The starting design was an 86-residue minibinder, modelled with one face of its β-sheet resting against its target, a PLAT domain-containing protein from Orbiliaceae. All structures and effects on binding described here were computed, not measured.

Starting design: GDYEILKSMYYYDKDGDYYLAVLVRYYPDDDDIDFDELDDDAWYEALSLLGLGNGGYRVKEAPAKYKDKGDYVDVLFLIELDEDDQ

Target: MASAFSITITIKNDADFPLTFTGYGGQAGSDFETYPPQVISEHSSETFKETLEEIKNSTEGNASWNMLDQENFDFVDLKLVWLSGEQPLFKAEITGDENGKYELTSTVDGSTKVNVTVTLSKK

Structure prediction before any mutation:
């Protein structure tokens, strides 16, 4: 049986410091076709993908990274939360940007095969 | 002078090196620590002030960066840890 649903997430790190992985979660029955990256180097992009097995109508997922901003002394956390399935949802947020130096934007395309691009950029 | 630890975290960098990052806000007295000399000369003392110097780990390197904010100095310690010592 082929997977009916998937979410492909590309993270573009346009900051001057790497994002390093802090963990992922989700409900049982979903599967990462490509796991969240351990490192997203500065000025680089990485892509990962989760598929929903046929035995589930939907699943939740989350993943997070941190960035040590050694210039502004901020401990920035990037967190993604998504729901795959018939009614997909996606949310991205950063915390710890106390100096207000970053902007987080995202685009979401598709329905059963969702494509997300999240961009962390300097203001 | 007085100080406060604002935040800290254990951190693996992109090369897999392990750190304890600590942000300290330090309120100097007139005759207190010269943070311009902190890189090589006073980091053991700074770790001792933070209570980190005898925490049961081996410090390989503890570079520091600082920002003078007038009434206080923010100091970022990036303490490289050695996980594999006898």
């Amino acid at each position: 049986m082929a997977s009916a649903f998937s979410i492909t997430i590309t993270i573009k790190n346009d900051a001057d410091f790497p994002l390093t992985f802090t963990g992922y979660g989700g409900q049982a029955g979903s599967d990462f076709e490509t796991y969240p990256p351990q490192v997203i180097s500065e000025h680089s992009s990485e892509t990962f993908k989760e598929t929903l097995e046929e035995i589930k109508n939907s699943t939740e997922g989350n993943a997070s990274w941190n960035m040590l901003d050694q210039e502004n002394f901020d401990f920035v956390d990037l967190k993604l939360v998504w729901l795959s399935g018939e009614q997909p949802l996606f949310k991205a947020e950063i915390t710890g940007d106390e100096n207000g130096k970053y902007e987080l934007t995202s685009t979401v395309d598709g329905s059963t095969k969702v494509n997300v691009t999240v961009t962390l950029s300097k203001k | 002078g007085d100080y406060e630890i604002l935040k800290s975290m254990y951190y693996y960098d992109k090369d897999g090196d392990y750190y304890l990052a600590v942000l300290v806000r330090y309120y100097p007295d007139d005759d207190d620590i010269d943070f311009d000399e902190l890189d090589d000369d006073a980091w053991y003392e700074a770790l001792s002030l933070l209570g980190l110097g005898n925490g049961g780990y081996r410090v390989k390197e503890a570079p520091a960066k600082y920002k003078d904010k007038g009434d206080y100095v923010d100091v970022l310690f990036l303490i490289e840890l050695d996980e594999d010592d006898q």

The sheet covered a hydrophobic patch formed by target Leu68, Phe73 and Phe75. Binder Met9, Tyr11, Ala21, Leu23 and Leu76 lay against this patch, with Lys7, Lys65, Lys67 and Asp74 around it. To one side, binder Tyr12 made a backbone hydrogen bond to target Thr20. Each candidate was made by changing the best binder so far, termed the parent sequence, and changes were carried forward only if the candidate improved on it.

The first candidate changed alanine 21 to lysine in the second strand, where the alanine had met target Leu68 and Phe75. This was predicted to be very harmful. No reliable binding pose emerged, probably because a long, charged side chain could be neither fitted nor solvated against these nonpolar residues.

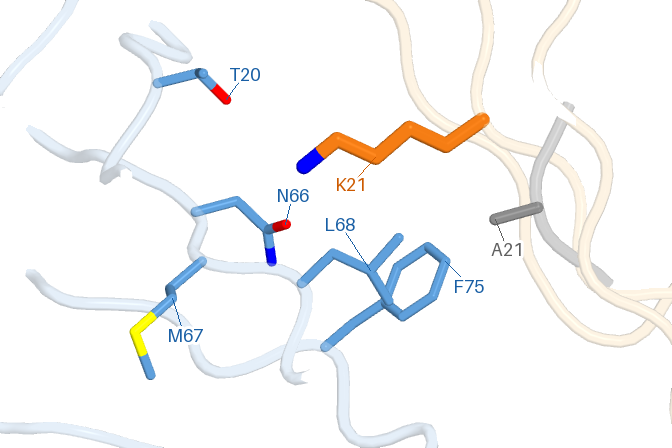
Alanine 21 (gray, old) to lysine (orange, new), with target residues in blue, including Asn66, Leu68 and Phe75. Only one of the repeated predictions is pictured each time, with dashes for its possible hydrogen bonds; the description keeps to bonds found in a majority of the models.

The next combined tyrosine 11 to phenylalanine, lysine 65 to arginine and leucine 76 to glutamine. Tyr11 had touched target Leu68, Lys65 had touched target Phe73, and Leu76, in the fourth strand, had spanned target Gln70, Phe73 and Phe75. Together the changes were predicted to be severely harmful, and the binder could not be placed with confidence. A polar amide against the aromatic rings was a plausible cause, though its effect was not isolated.

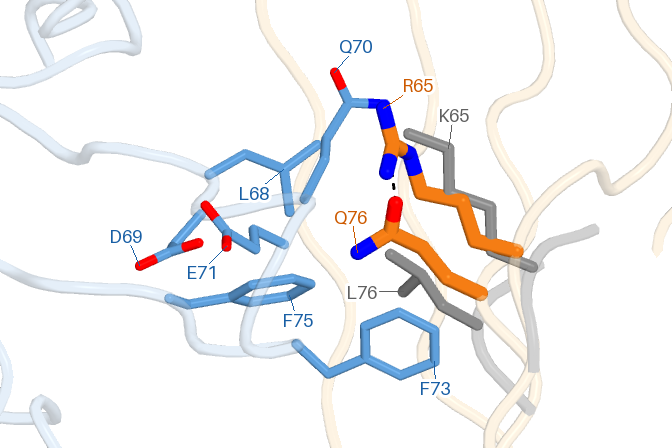
Leucine 76 to glutamine and lysine 65 to arginine, near target Gln70, Phe73 and Phe75.

Changing lysine 65 to leucine replaced a third-strand side chain that lay against target Phe73. The change was predicted to be harmless, but brought no gain. Leucine kept that contact and also reached target Gln70, suggesting that the lysine's hydrocarbon stem mattered more than its charge.

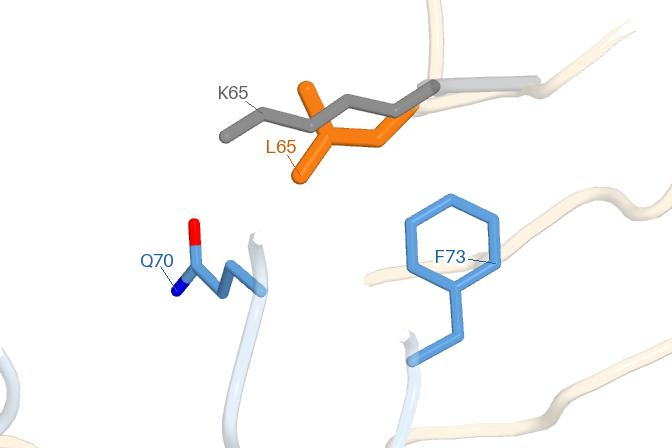
Lysine 65 to leucine, beside target Gln70 and Phe73.

Glycine 1 to methionine altered the binder's amino terminus, which had no lasting contact with the target. Predicted binding stayed about the same, and the methionine likewise remained free of the target. A salt bridge appeared between binder Lys7 and target Glu98, without evident benefit.

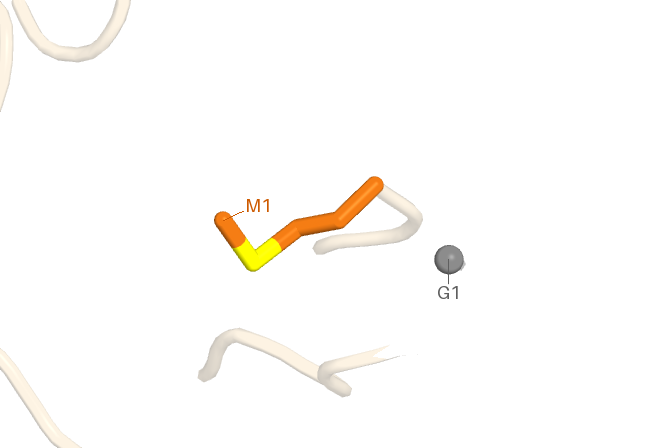
Glycine 1 to methionine, with no target residue near enough to draw.

Alanine 21 to leucine put a branched hydrophobic group where a methyl had faced target Leu68 and Phe75. The candidate was predicted to be strongly harmful and gave no dependable pose. Since leucine suited the patch chemically, its bulk was the likely obstacle.

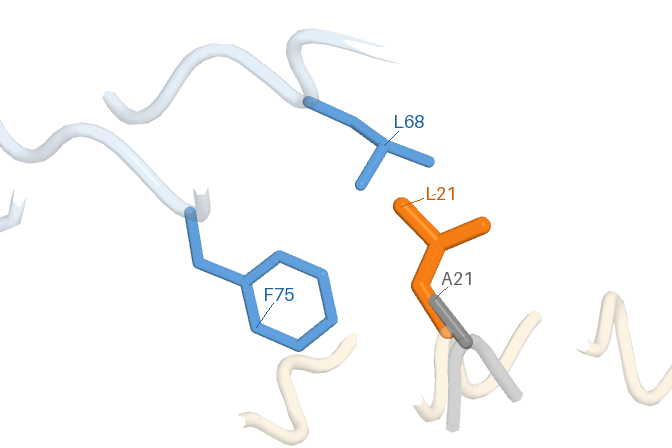
Alanine 21 to leucine, overlaid on the parent's pose beside target Leu68 and Phe75.

Further along the second strand, leucine 23 to alanine shortened a side chain resting on target Phe73. This was predicted to be harmful. Alanine only grazed target Phe73 and Phe75, and the lost hydrophobic packing apparently outweighed new salt bridges from binder Lys7 to target Glu98 and binder Lys65 to target Glu71.

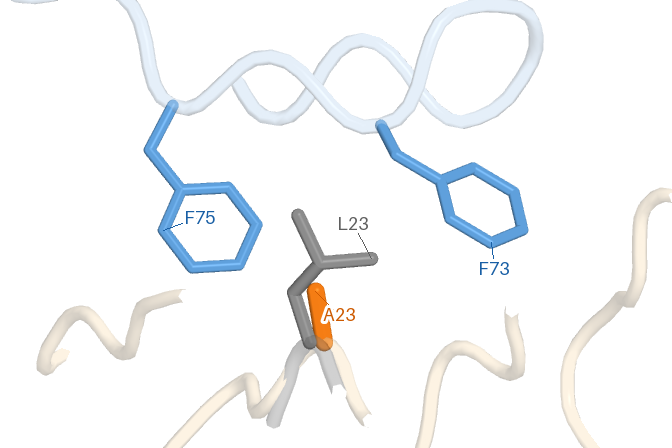
Leucine 23 to alanine, opposite target Phe73 and Phe75.

Aspartate 17 to asparagine removed a charge from a second-strand position that made no regular contact with the target. The predicted effect was neutral. Asparagine also stayed clear, and the bridge from binder Lys7 to target Glu98 again formed without apparent advantage.

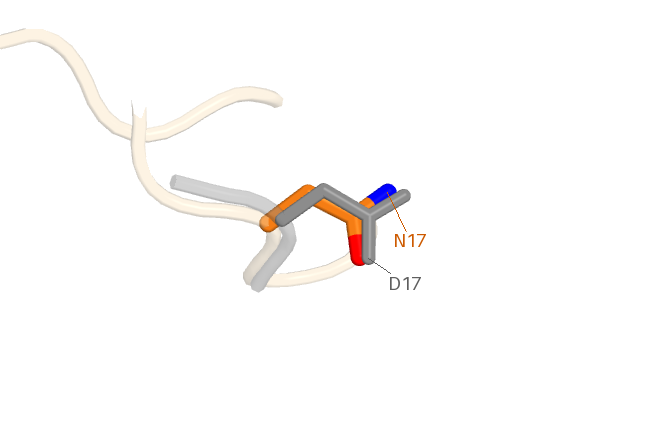
Aspartate 17 to asparagine, with no target residue within drawing range.

Another candidate joined proline 63 to tyrosine, lysine 65 to leucine and tyrosine 66 to phenylalanine. Pro63 sat in a loop off the interface, while Lys65 leaned on target Phe73 and Tyr66 just brushed it. The set was predicted to be harmless, though no improvement. Leu65 met target Gln70 and Phe73 as before, whereas Tyr63 skimmed the former and Phe66 the latter, probably too lightly to matter.

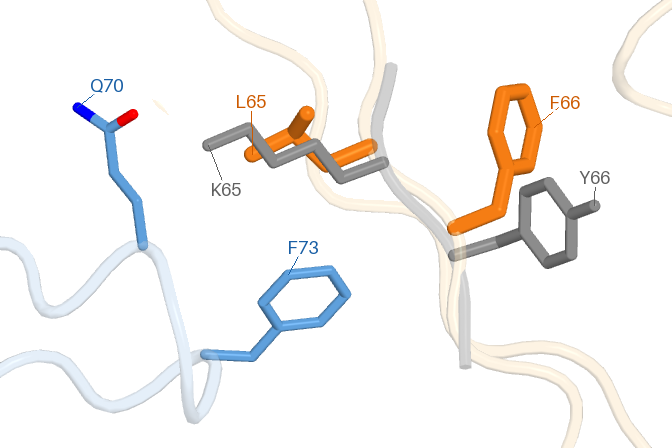
Lysine 65 to leucine and tyrosine 66 to phenylalanine, near target Gln70 and Phe73.

Alanine 21 to methionine offered target Leu68 and Phe75 a flexible, unbranched chain in place of the methyl. Modelling predicted this to be very harmful, with no convincing placement of the binder. Three larger residues had now behaved alike, suggesting a lack of room regardless of charge or shape.

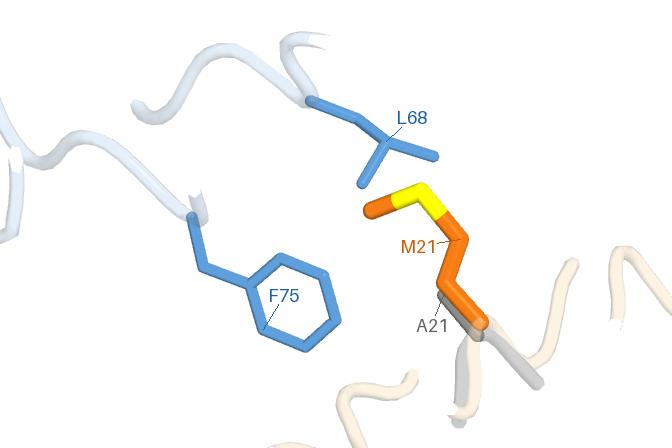
Alanine 21 to methionine, superimposed on the parent's pose next to target Leu68 and Phe75.

Methionine 9 to tyrosine, leucine 23 to tyrosine and lysine 67 to asparagine were then tried together. Met9, in the first strand, had lain across target Asn66, Leu68 and Phe75. The other two had touched target Phe73, and Lys67 had also hydrogen-bonded to the backbone of target Glu71. The combination was predicted to be highly harmful and left the pose uncertain. The new rings may have crowded the patch, or the shorter asparagine may have missed the hydrogen bond.

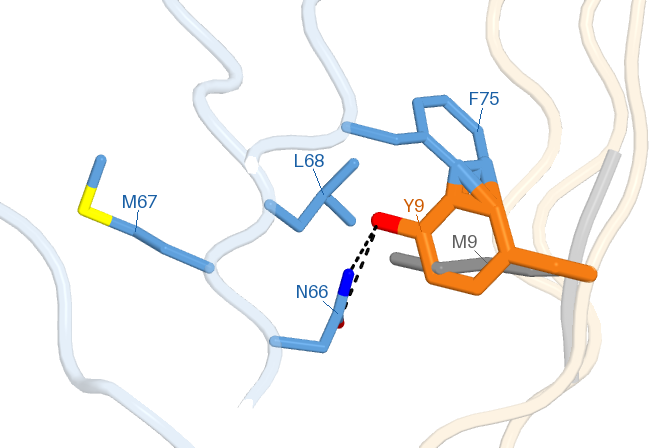
Methionine 9 to tyrosine, with target Asn66, Met67, Leu68 and Phe75.

The following candidate carried aspartate 13 to threonine, leucine 23 to isoleucine and leucine 76 to serine. Asp13 had been in faint contact with target Thr20, while the two leucines between them covered target Gln70, Phe73 and Phe75. These changes were predicted to be very harmful, and no trustworthy complex resulted. A small, polar serine could have left the patch uncovered, although the other changes may have contributed.

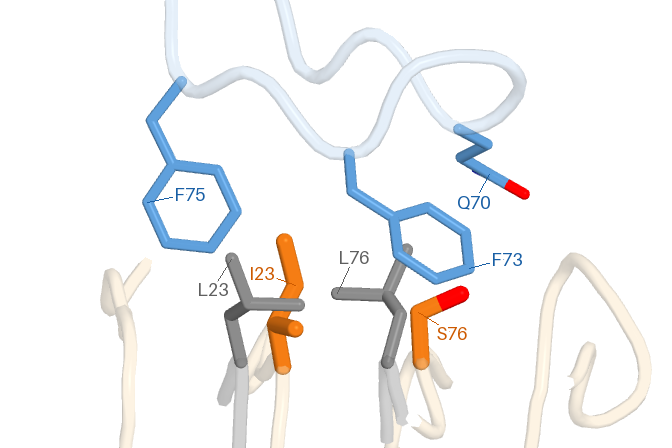
Leucine 76 to serine and leucine 23 to isoleucine, overlaid on the parent's pose near target Gln70, Phe73 and Phe75.

Alanine 21 to glycine removed the methyl that touched target Leu68 and Phe75. This was predicted to be helpful, and the candidate became the parent sequence. Glycine itself scarcely met those residues, but binder Leu23 now reached target Phe75 and binder Leu78 reached target Gln70. Losing the methyl probably let the surrounding sheet settle more closely onto the patch.

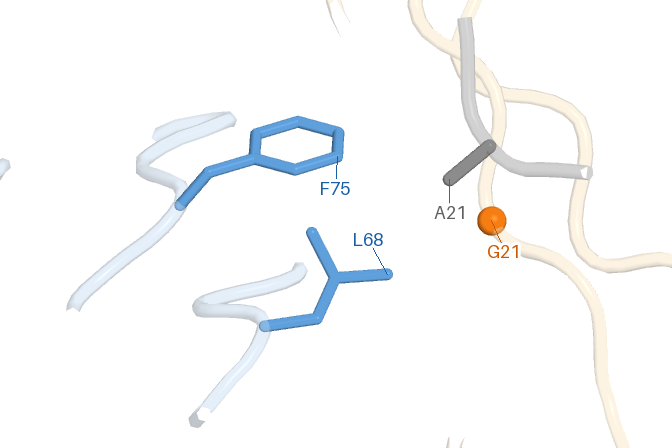
Alanine 21 to glycine, facing target Leu68 and Phe75.

Leucine 76 to phenylalanine introduced a ring at a position that now contacted target Leu68, Gln70, Phe73 and Phe75. The change was predicted to be severely harmful, with no well-defined pose. Despite the aromatic neighbours, the larger, stiffer side chain seemingly did not fit the space that leucine filled.

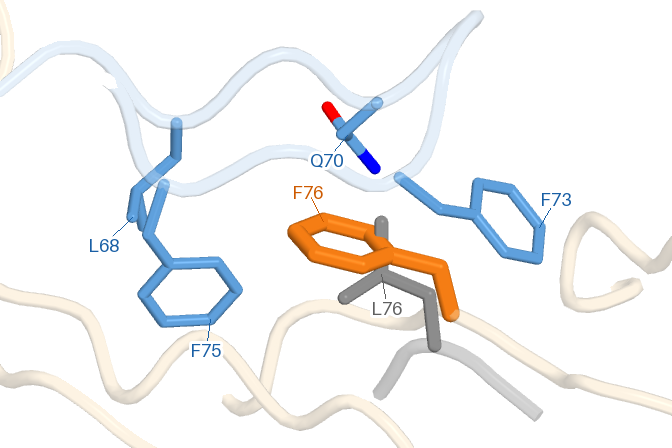
Leucine 76 to phenylalanine, among target Leu68, Gln70, Phe73 and Phe75.

Next came glycine 21 to alanine with leucine 23 to methionine and aspartate 74 to glycine. Gly21 had grazed target Leu68 and Phe75, Leu23 had rested on both target phenylalanines, and binder Asp74 had touched target Phe73. Predicted to be strongly harmful, the candidate could not be positioned reliably. Alanine 21 had allowed a pose in the starting design, so altered packing at 23 or a fourth strand loosened by glycine probably played a part.

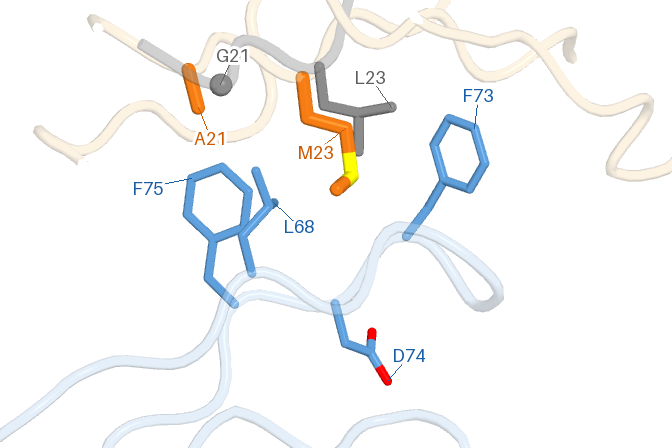
Leucine 23 to methionine and glycine 21 to alanine, near target Leu68, Phe73 and Phe75.

Tyrosine 10 to histidine, tyrosine 11 to tryptophan and valine 75 to tryptophan altered the first and fourth strands. Tyr11 had contacted target Thr20 and Leu68 and hydrogen-bonded to target Gln70, while Tyr10 and Val75 had brushed target Thr20 and Phe73, respectively. The trio was predicted to be very harmful. Trp11 lay against target Pro18 and Leu68 without the hydrogen bond, His10 skimmed target Thr20 and Asn66, and Trp75 made no lasting contact. A poorer fit at position 11 was one possible cause.

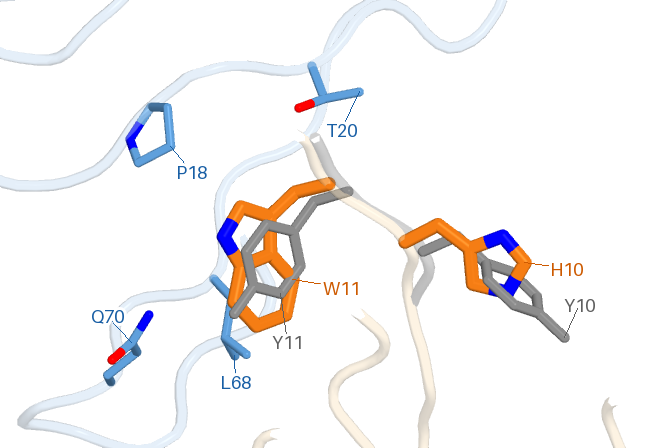
Tyrosine 11 to tryptophan and tyrosine 10 to histidine, with target Pro18, Thr20, Leu68 and Gln70.

A further candidate combined lysine 14 to histidine, lysine 65 to valine and leucine 78 to valine. Lys14, in a loop, had lightly touched target Ser41 and Glu42, Lys65 had met target Phe73, and Leu78 had met target Gln70. The result was predicted to be harmful. His14 hydrogen-bonded to target Glu42 and Val78 retained its contact, but Val65 hardly reached target Phe73. Reduced cover of that ring may have outweighed the new bond.

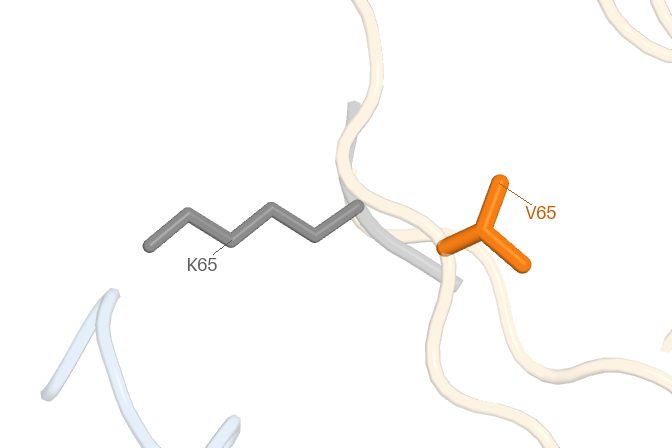
Lysine 65 to valine, with the parent overlaid on the new pose and no target residue close enough to draw.

Lysine 7 to glutamate reversed the charge of a first-strand residue lying on target Phe75. It was predicted to be harmless, leaving binding about level. Glutamate kept the same contact, which suggested that the methylene groups common to both residues were sufficient.

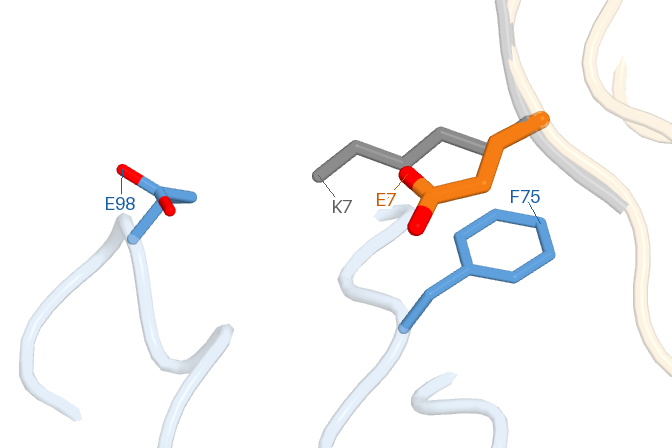
Lysine 7 to glutamate, beside target Phe75 and Glu98.

Tyrosine 10 to valine accompanied lysine 65 to alanine and lysine 67 to valine. Tyr10 had only grazed target Thr20, but both lysines had lain against target Phe73, with Lys67 also bonding to the backbone of target Glu71. The changes were predicted to be highly harmful, and no credible pose remained. Shortening both lysines plausibly exposed the ring and removed the hydrogen bond, though no single change could be blamed.

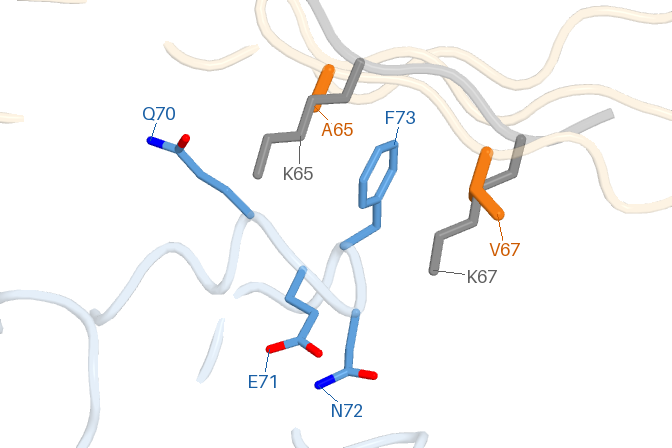
Lysine 65 to alanine and lysine 67 to valine, near target Gln70, Glu71, Asn72 and Phe73.

Tyrosine 19 to asparagine, leucine 49 to isoleucine and glycine 55 to isoleucine affected the second strand and the first and second helices, at positions without steady target contacts. Together they were predicted to be helpful, and all three entered the parent sequence. None of the new residues engaged the target. Elsewhere, binder Lys7 bridged to target Glu98 and binder Lys14 settled against target Pro18 and Glu42, while binder Tyr11 lost its hydrogen bond to target Gln70. These contacts did not clearly explain the gain.

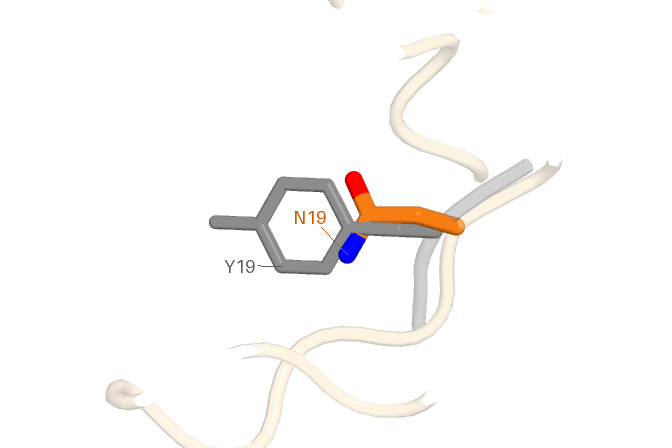
Tyrosine 19 to asparagine, with no target residue near enough to show.

This candidate was the best overall, carrying alanine 21 to glycine along with the three changes just described. It was predicted to bind far better than the starting design, with a confidently modelled interface.

Final design: GDYEILKSMYYYDKDGDYNLGVLVRYYPDDDDIDFDELDDDAWYEALSILGLGNIGYRVKEAPAKYKDKGDYVDVLFLIELDEDDQ

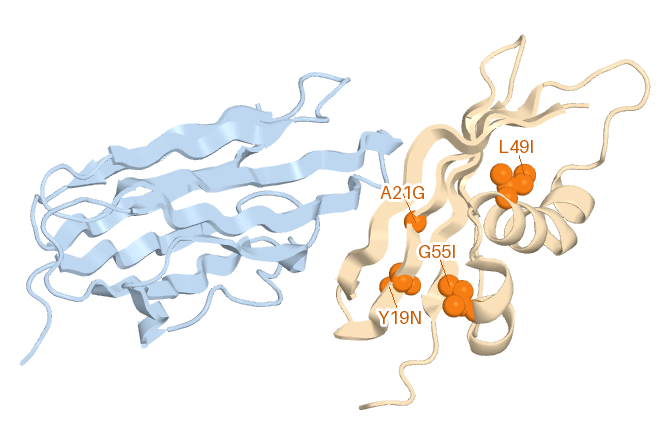
The final complex, with the target in pale blue, the binder in pale orange and side chains that differ from the start as orange spheres.

Overall, the predictions favored a sheet fitted closely over target Leu68, Phe73 and Phe75. Binder Met9, Tyr11, Leu23 and Leu76 carried this contact, with leucine the preferred side chain among those tried at 23 and 76, and glycine preferred at 21. Long side chains at binder positions 65 and 67 covered target Phe73: lysine or leucine served at 65, while Lys67 added a hydrogen bond to the backbone of target Glu71. Binder Tyr12 kept its backbone bond to target Thr20, and position 7 accepted either charge. The predictions argued most directly against enlarging position 21, trimming Leu23 to alanine or placing phenylalanine at 76. With less certainty, because the changes came in groups, they also disfavored polar residues at 76 and short side chains at 65 and 67.